# Substitutions in a minibinder against a hemerythrin-like protein

The target is a hemerythrin-like domain-containing protein from Myxococcota, possibly a single domain of it: MGLRAKFSEAHRRLEGVLDRLRRDEQQGSALASSFAMLDRSLRELFDEEEAYLLPRLRRTDPSEAAVLAGQHQALRARLAALRALVTAPIEGSPRGLLVADLMGELAAELRLHRERKEGFLYPWAEQHLGRYLTDSLTPPPPPEDAAPSLTRAAE

The starting design is a 69-residue minibinder: MSEEDALLLIAFVLKARANVKDEKVREIIRAIEEGSITLDEAYRRVKELRGISRRALRIVDLTYREAKA

Co-folded model of the target and the binder:
């Protein structure tokens, strides 16, 4: 399986997890737990792209790299808002309506973001980086947002 | 729904669906978080905001009504 397929399939799988969350209408601690897993997995995917793909894209297409980084920032903001809401001790049907609205917007934003990456970043990375990155991506490290010394300044 | 929960949910709507760089929006959020605003006053101020979507206002309207029921 090539680099393009790996990233695209991971993204589509996580979108499917989000779609299931939107259908199941979980509440309370069950919703918070399910969303936390999705939230972490999405942030790890974005972190991996920002560590290994975007620095190299920035050398040849800094404008597209900036657009994708901006989309990651907006998606992270949406995830943070949902994380705060689903962990808040609030009851009632209007809370559920806001959760549903924000998850729907997240799903739409993720789809458009994925389609943009499938249209350029992933094919470009496969063509220009595939052999270089295949070995470094095969043994994925444990999820960690706070280990910059291992990845510092690689570009 | 308690008035305290309704106020908190209104703050979430504003943080997620309004322009948080707008001073009027930030003032309402701050007042809710400080406990210095009533539900009636927060609701009134939100209804006067410009640039907040119809969908967001509908959630605020339902929140207010459930707290008053």
């Amino acid at each position: 399986m090539g680099l393009r397929a790996k990233f695209s399939e991971a993204h589509r799988r996580l979108e499917g997890v989000l779609d299931r969350l939107r259908r199941d209408e979980q509440q309370g601690s069950a919703l918070a737990s399910s969303f936390a897993m999705l939230d972490r997995s999405l942030r790890e995917l974005f972190d991996e792209e920002e560590a290994y793909l975007l620095p190299r894209l920035r050398r040849t297409d800094p404008s597209e790299a900036a657009v994708l980084a901006g989309q990651h920032q907006a998606l992270r903001a949406r995830l943070a808002a949902l994380r705060a809401l689903v962990t808040a001790p609030i009851e009632g049907s209007p809370r559920g309506l806001l959760v549903a609205d924000l998850m729907g917007e997240l799903a739409a934003e993720l789809r458009l973001h994925r389609e943009r990456k499938e249209g350029f970043l992933y094919p470009w990375a496969e063509q220009h980086l595939g052999r270089y990155l295949t070995d470094s991506l095969t043994p994925p490290p444990p999820p960690e947002d706070a280990a910059p010394s291992l990845t510092r300044a690689a570009e | 729904m308690s008035e305290e929960d309704a106020l908190l949910l209104i703050a979430f709507v504003l943080k997620a669906r309004a322009n948080v760089k707008d001073e009027k929006v930030r003032e309402i959020i701050r007042a809710i978080e400080e406990g210095s605003i009533t539900l009636d006053e927060a609701y009134r101020r939100v209804k006067e905001l410009r640039g907040i979507s119809r969908r967001a206002l509908r959630i605020v309207d339902l929140t207010y009504r459930e707290a008053k029921a």

The target site comprises a helix bearing Ala84 and Leu85, a loop from Ala88 to Gly92, and a helical stretch from Ser93 to Glu105. It is largely nonpolar, with the acids Asp101 and Glu105 at one end. The binder faces it with helices 1 and 4. Below, residues numbered up to 69 are the binder's, and higher numbers are the target's.

All structures and binding effects here are computed, and none is measured. Each variant is made from, and compared with, the current lead, which at first is the starting design.

## The nonpolar surface and the binder's N-terminus

The binder's Phe12, in helix 1, rests against target Ala84, Leu85, Ala88 and Ile90. Does predicted binding get better or worse with F12L?

Result: Most likely neither, and the lead stays. Leu12 keeps only Leu85, while binder Leu9 picks up Ile90. The neighbour may compensate for the smaller side chain, making the aromatic ring dispensable.

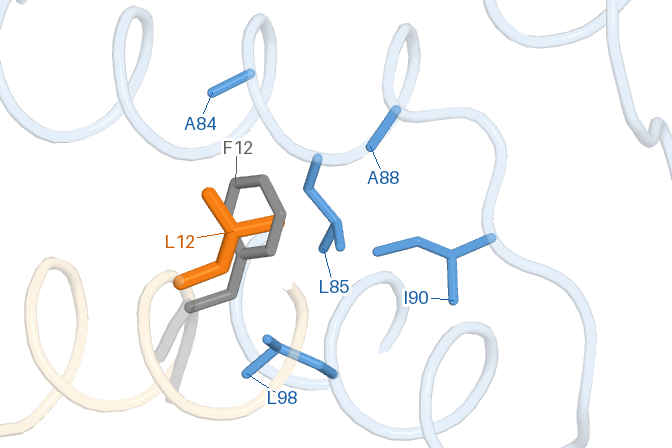
F12L beside target Ala84, Leu85, Ala88 and Ile90, with the old side chain gray, the new one orange and target residues blue. Here and below, any dashes link polar atoms that lie close in one sampled model; only those that persist from model to model count as bonds in the text.

Asp5 grazes target Pro89 and Ile90, and Ile59 in helix 4 lies against Leu97 and Leu98. In which direction do D5I and I59A together shift predicted affinity?

Result: Steeply downward, with no reliable binding mode. Alanine may leave a gap against the leucines, though the two substitutions cannot be separated.

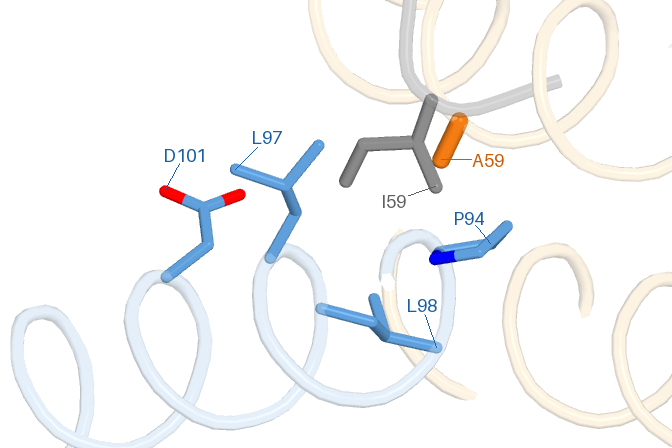
I59A with target Pro94, Leu97, Leu98 and Asp101.

Val13 in helix 1 contacts target Leu98. Does V13Y make this a weaker binder?

Result: Yes, it is predicted to be far weaker, and its placement on the target is uncertain. A tyrosine ring is probably too bulky for the space valine fills.

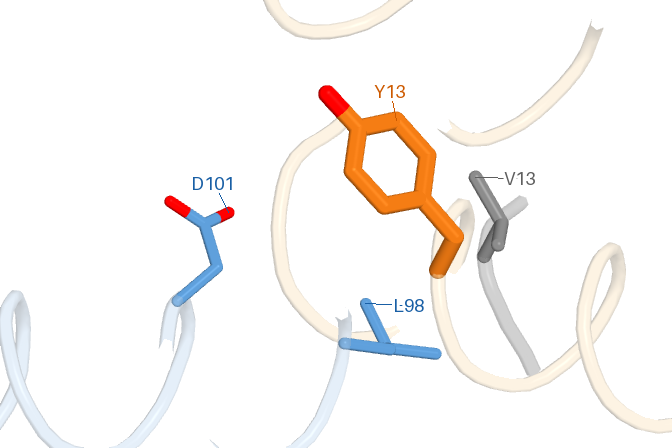
V13Y with target Leu98 and Asp101.

Met1, at the binder's N-terminus, only brushes target Glu91, Gly92 and Pro94. Claim: the M1Q variant and the current lead bind about equally. True or false?

Result: False; the variant is predicted to bind much worse. Gln1 makes no lasting contact, and Ile59 loses Leu97. Such small contact changes do not explain so large a drop.

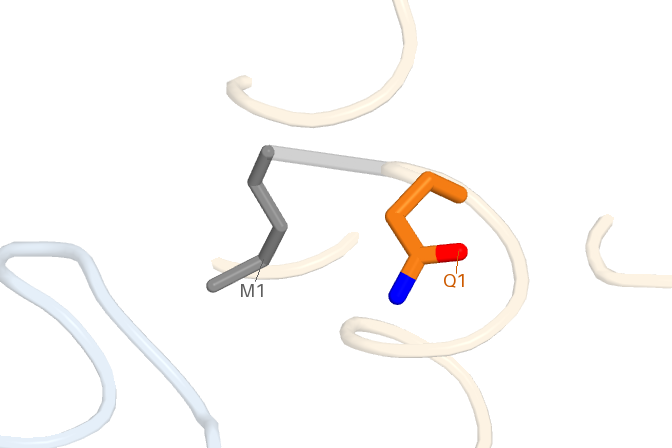
M1Q with the old binder overlaid on the new pose and no target residue near enough to draw.

## Where helices 1 and 4 meet the target

Phe12 covers the patch around target Leu85, and Arg55 in helix 4 forms a salt bridge with Asp101. Does combining F12Y and R55W help or hurt?

Result: It hurts predicted binding badly, leaving no trustworthy pose. Tryptophan cannot replace the charge pair, and tyrosine's added hydroxyl may crowd the patch. Either could be responsible.

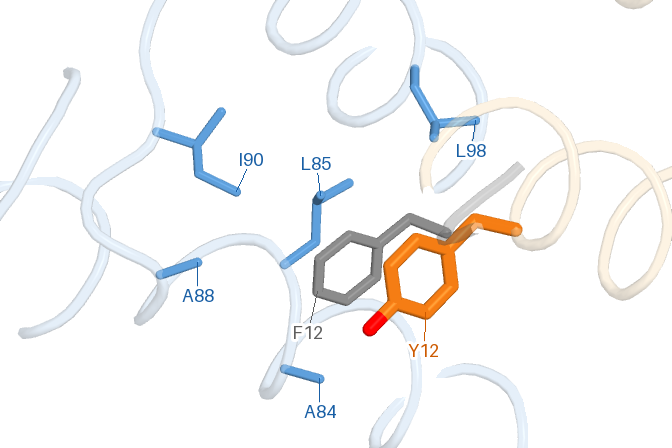
F12Y with target Ala84, Leu85, Ala88 and Ile90.

Leu9 sits against target Pro94 and Arg95, while Arg17 forms salt bridges with Asp101 and Glu105. Is binding better or worse with L9Q and R17S?

Result: Much worse, most likely, and the complex cannot be modelled with confidence. Helix 1 gives up a nonpolar side chain and a positive charge at once, and either loss may matter.

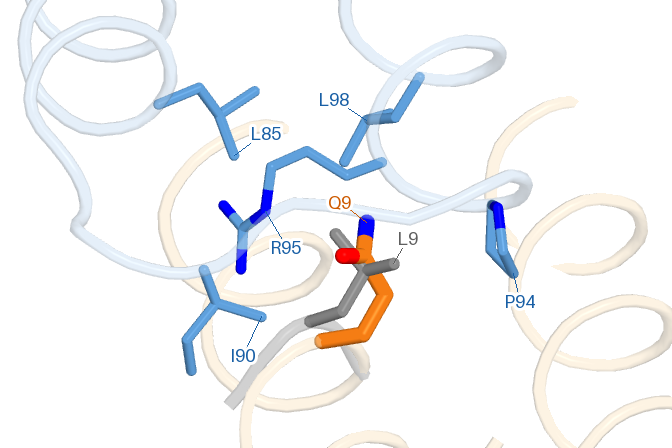
L9Q with target Ile90, Pro94, Arg95 and Leu98.

Phe12 touches target Ala84, Leu85, Ala88 and Ile90, and Leu62 in helix 4 touches Pro94. Which way does affinity move with F12R and L62N?

Result: Downward; affinity likely drops sharply, and no dependable pose emerges. Both substitutions set strongly polar groups against nonpolar surface, plausibly shedding water without gaining hydrogen-bond partners.

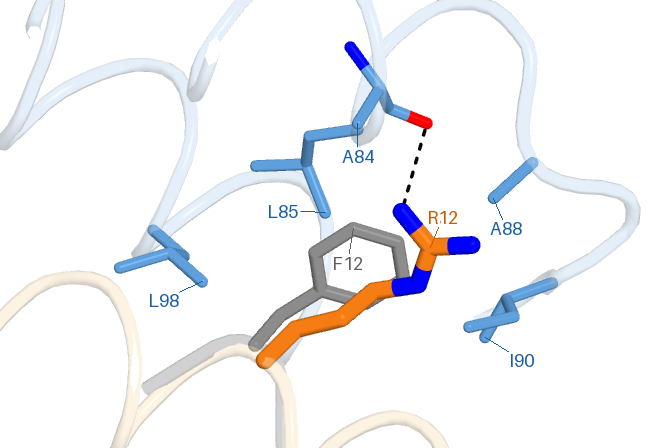
F12R with target Ala84, Leu85, Ala88 and Ile90.

Met1 lies lightly against target Glu91, Gly92 and Pro94. Does M1S weaken the binder?

Result: Yes, greatly, according to the prediction. Ser1 has no persistent contact, and Ile59 again loses Leu97, although Arg55 gains a salt bridge to Glu105. As with glutamine, the contacts do not account for the size of the loss.

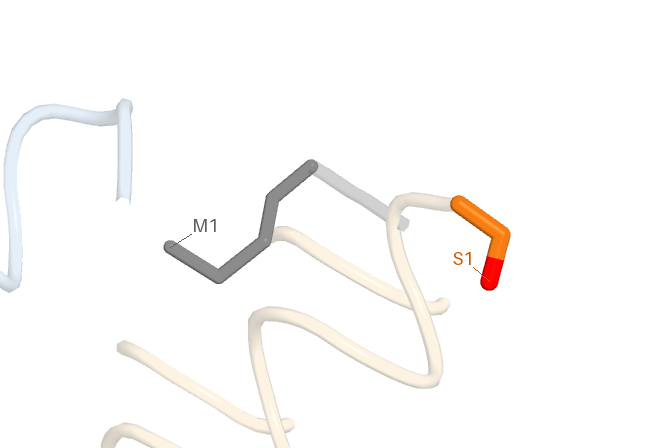
M1S with the old binder overlaid on the new pose and no target residue within drawing range.

Asp5 skims target Pro89 and Ile90, and Thr63 in helix 4 meets Pro94. Claim: the variant with D5L and T63V binds about as well as the current lead. True or false?

Result: False; predicted binding is far worse, with no convincing pose. Valine is close to threonine in shape, so the contacts offer little explanation. Both variants with a large nonpolar residue at position 5 fare poorly, but each carries a second substitution.

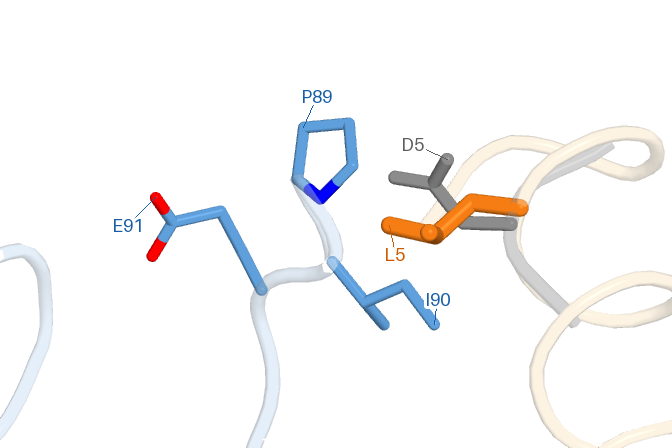
D5L near target Pro89, Ile90 and Glu91, with the variant overlaid on the earlier design's pose.

Leu9 contacts target Pro94 and Arg95, and Arg17 pairs with Asp101 and Glu105. Do L9F and R17Y help or hurt?

Result: They are predicted to hurt severely, and the binder finds no well-defined position. The rigid rings may not fit where more flexible side chains do, though neither is tested alone.

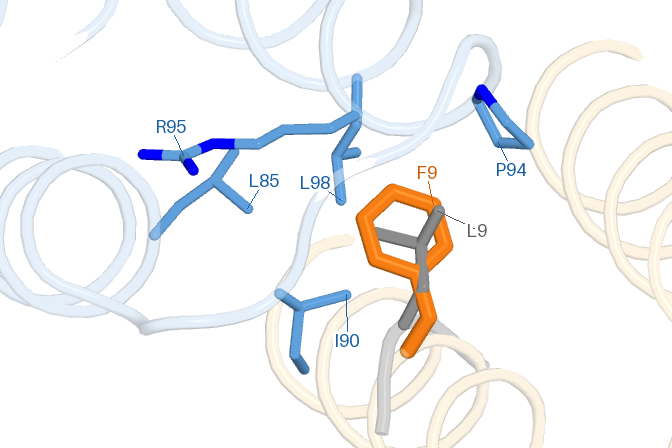
L9F with target Ile90, Pro94, Arg95 and Leu98.

Leu8 in helix 1 leans on target Ile90, which Phe12 also touches along with Ala84, Leu85 and Ala88. Does binding improve or worsen with L8T and F12V?

Result: It most likely worsens a great deal. Thr8 still meets Ile90, and Asp5 settles against it too, while Val12 touches Leu85 and Leu98. Both new residues are shorter and β-branched, so they may cover the patch less well and destabilize the helix.

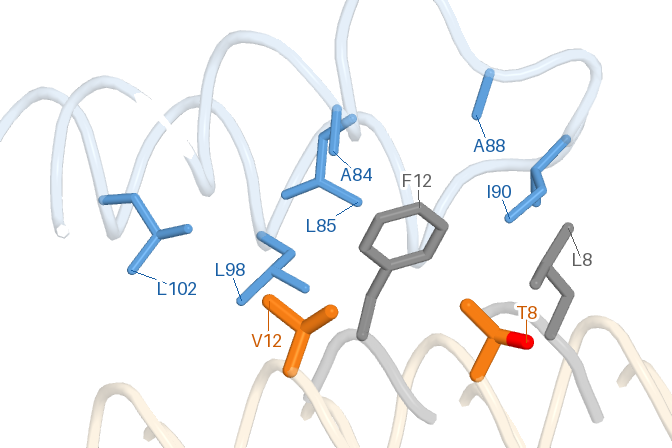
F12V and L8T with target Ala84, Leu85, Ile90 and Leu98.

Leu9 rests on target Pro94 and Arg95, and Arg17 bridges Asp101 and Glu105. In which direction do L9A and R17L shift affinity?

Result: Affinity likely falls a long way, and the pose is unreliable. Polar, larger and smaller replacements for Leu9 all accompany large losses, which hints that leucine fits closely. Each, however, comes with a change at position 17.

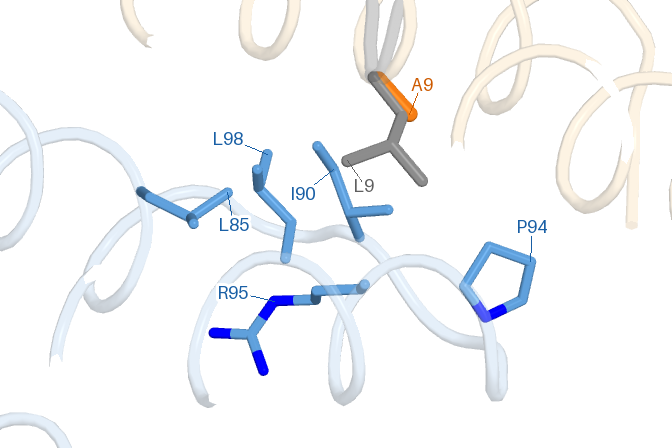
L9A near target Ile90, Pro94 and Arg95, with the variant overlaid on the earlier design's pose.

## The acidic end and the Leu85 patch

Arg17 pairs with target Asp101 and Glu105, whereas Asp61 in helix 4 makes no regular contact. Do R17M and D61N make a weaker binder?

Result: Not weaker, just about equivalent in prediction, so the lead is unchanged. Met17 lies against Leu98, Asn61 stays clear of the target, and Arg55 gains a salt bridge to Glu105. These contacts may offset the lost charge pairs. Arg17 is thus replaceable here, which casts more suspicion on the earlier Leu9 substitutions.

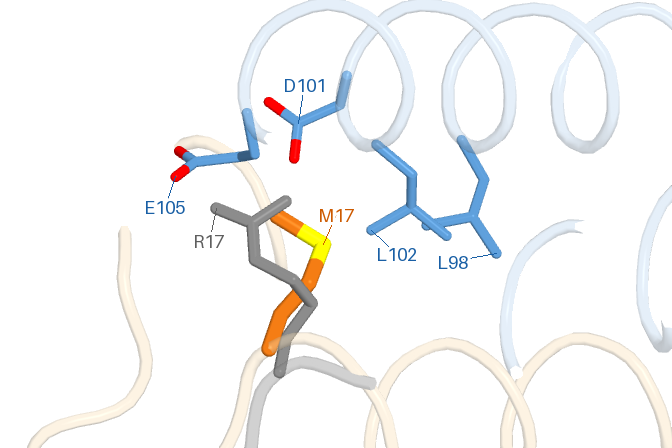
R17M with target Leu98, Asp101, Leu102 and Glu105.

Phe12 spans target Ala84, Leu85, Ala88 and Ile90, while Leu57 in helix 4 has no stable target contact. Claim: the variant with F12H and L57M binds about as well as the current lead. True or false?

Result: False; it is predicted to bind better and becomes the current lead. His12 keeps Ala84 and Leu85, Asp5 and Leu9 close in on Ile90, and Arg17 comes near the like charge of target Arg78. Met57 stays off the interface. A compact ring may let helix 1 seat more snugly, but Leu9 also reaches Ile90 in F12L without benefit, and Met57 could contribute indirectly.

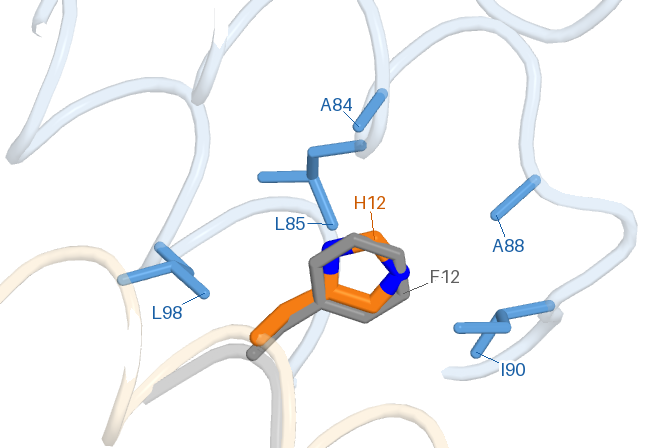
F12H with target Ala84, Leu85, Ala88 and Ile90.

In the lead carrying His12 and Met57, Ala16 touches target Leu102 and Leu62 touches Pro94. Do A16G and L62F help or hurt?

Result: They hurt predicted binding heavily, and no credible pose remains. Glycine removes a methyl contact and tends to loosen helices, while phenylalanine may crowd Pro94. Their shares are unknown.

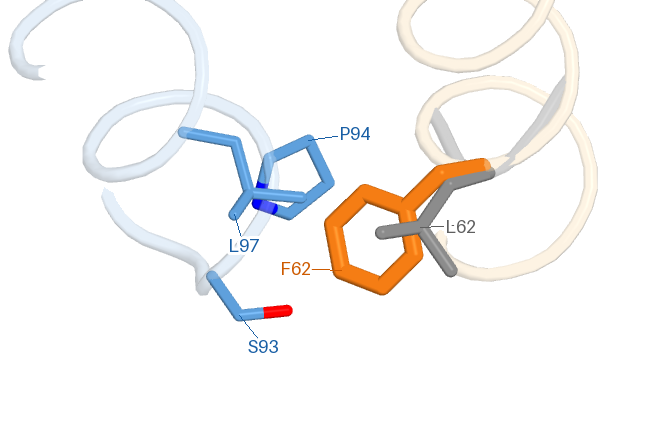
L62F near target Ser93, Pro94 and Leu97, with the variant overlaid on the earlier design's pose.

Arg17 now forms salt bridges with target Asp101 and Glu105, lies along Leu102 and Glu105, and sits close to Arg78. Is binding better or worse with R17K?

Result: Better, most likely, and this variant takes over as the lead. Lys17 keeps the salt bridges but gives up the side-on packing and the close approach to Arg78. Its shorter side chain probably preserves the attraction while easing repulsion between positive charges.

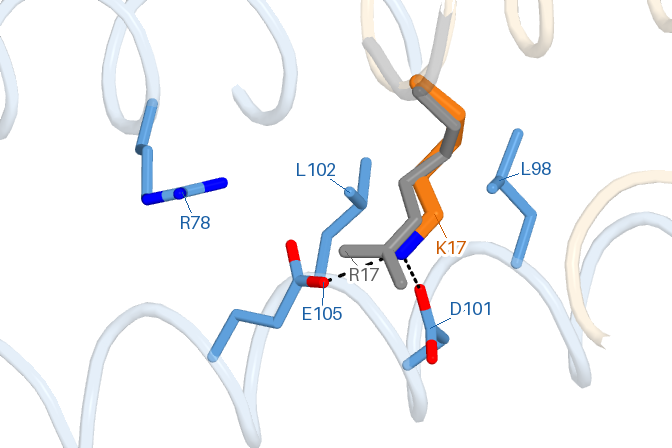
R17K with target Arg78, Asp101, Leu102 and Glu105.

Met1 grazes target Ile90, Glu91 and Pro94, and Lys17 pairs with Asp101 and Glu105. Which way do M1F and K17Y move affinity?

Result: Downward; affinity likely drops, so the lead stands. Phe1 settles against Glu91 and Pro94, while Tyr17 contacts Leu98 and Leu102 and hydrogen-bonds to Asp101. Leu9 gains Leu98 and Arg55 bridges to Glu105, but Ile59 loses Leu97 and Thr63 loses Pro94. The new contacts may not repay the loss of lysine's charge and the looser grip of helix 4.

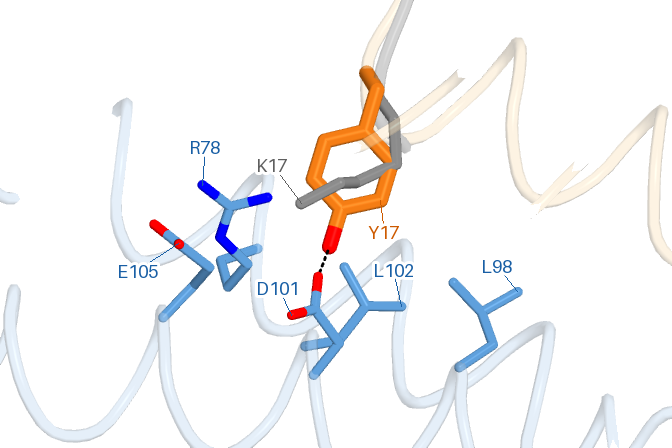
K17Y with target Leu98, Asp101, Leu102 and Glu105.

## The target loop and the binder's periphery

Asp5 rests against Ile90 in the target loop. Does D5S make a weaker binder?

Result: Not weaker, just comparable in predicted affinity, and it is not carried forward. Ser5 keeps Ile90 and hydrogen-bonds to the backbone of Glu91, and Leu9 gains Leu98. A hydrogen bond at the rim may add little because it replaces one to water.

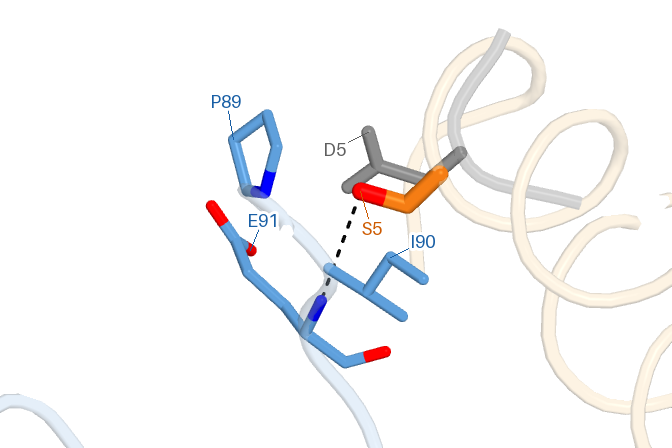
D5S with target Pro89, Ile90 and Glu91.

Ser36, in a binder loop, makes no sustained contact with the target. Claim: the S36T variant and the current lead bind about equally. True or false?

Result: True, by prediction, and the lead keeps serine. Thr36 also stays away from the target, so its extra methyl group presumably has nothing to engage.

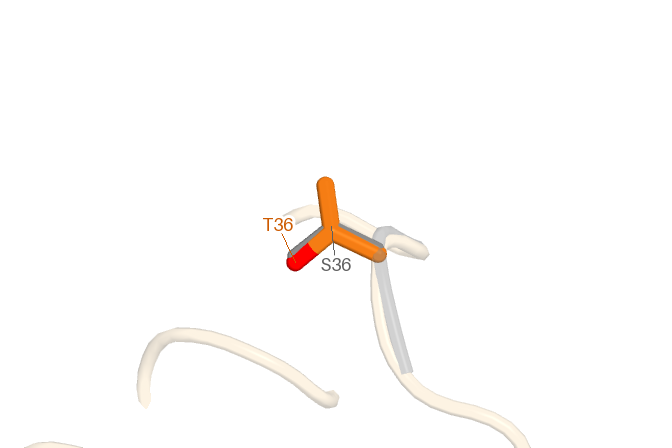
S36T, with no target residue close enough to show.

## The whole interface

The best design overall carries F12H, R17K and L57M: MSEEDALLLIAHVLKAKANVKDEKVREIIRAIEEGSITLDEAYRRVKELRGISRRAMRIVDLTYREAKA

Its interface is modelled with confidence, and it is predicted to bind far better than the starting design.

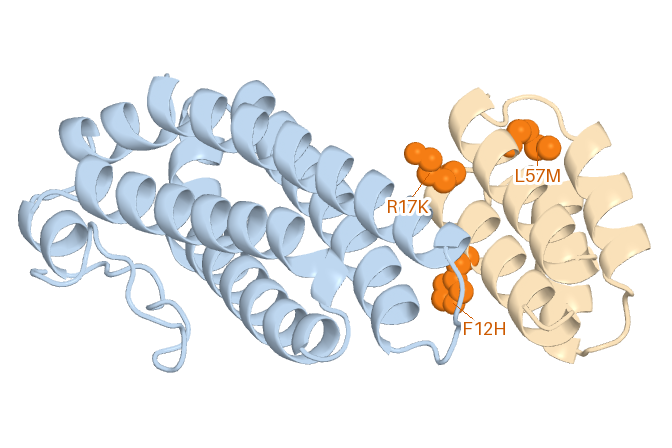
The final complex, with the target pale blue, the binder pale orange and side chains that differ from the start as orange spheres.

The predictions favor closely fitted nonpolar side chains across the middle of the site. In helix 1, Leu8 and Leu9 cover target Ile90, with Leu9 also reaching Pro94 and Arg95, while the small Val13 and Ala16 meet Leu98 and Leu102. In helix 4, Ile59 covers Leu97 and Leu98, and Leu62, Thr63 and Glu66 surround Pro94, with Glu66 hydrogen-bonding to Ser93. Over Ala84 and Leu85, position 12 accepts phenylalanine or leucine and does best as histidine, seen only alongside Met57.

At target Asp101 and Glu105, the predictions favor positive charge: Arg55 together with lysine at position 17, which avoids the close approach to Arg78 that arginine makes. At the rim, they accept aspartate or serine at position 5 and favor keeping Met1, for reasons that remain unclear.

The clearest things to avoid are tyrosine at position 13 and glutamine or serine at position 1. Variants that replace Leu9 or Leu62, shrink Ile59 or Ala16, or put large nonpolar residues at position 5 are also disfavored, though that evidence comes only from paired substitutions.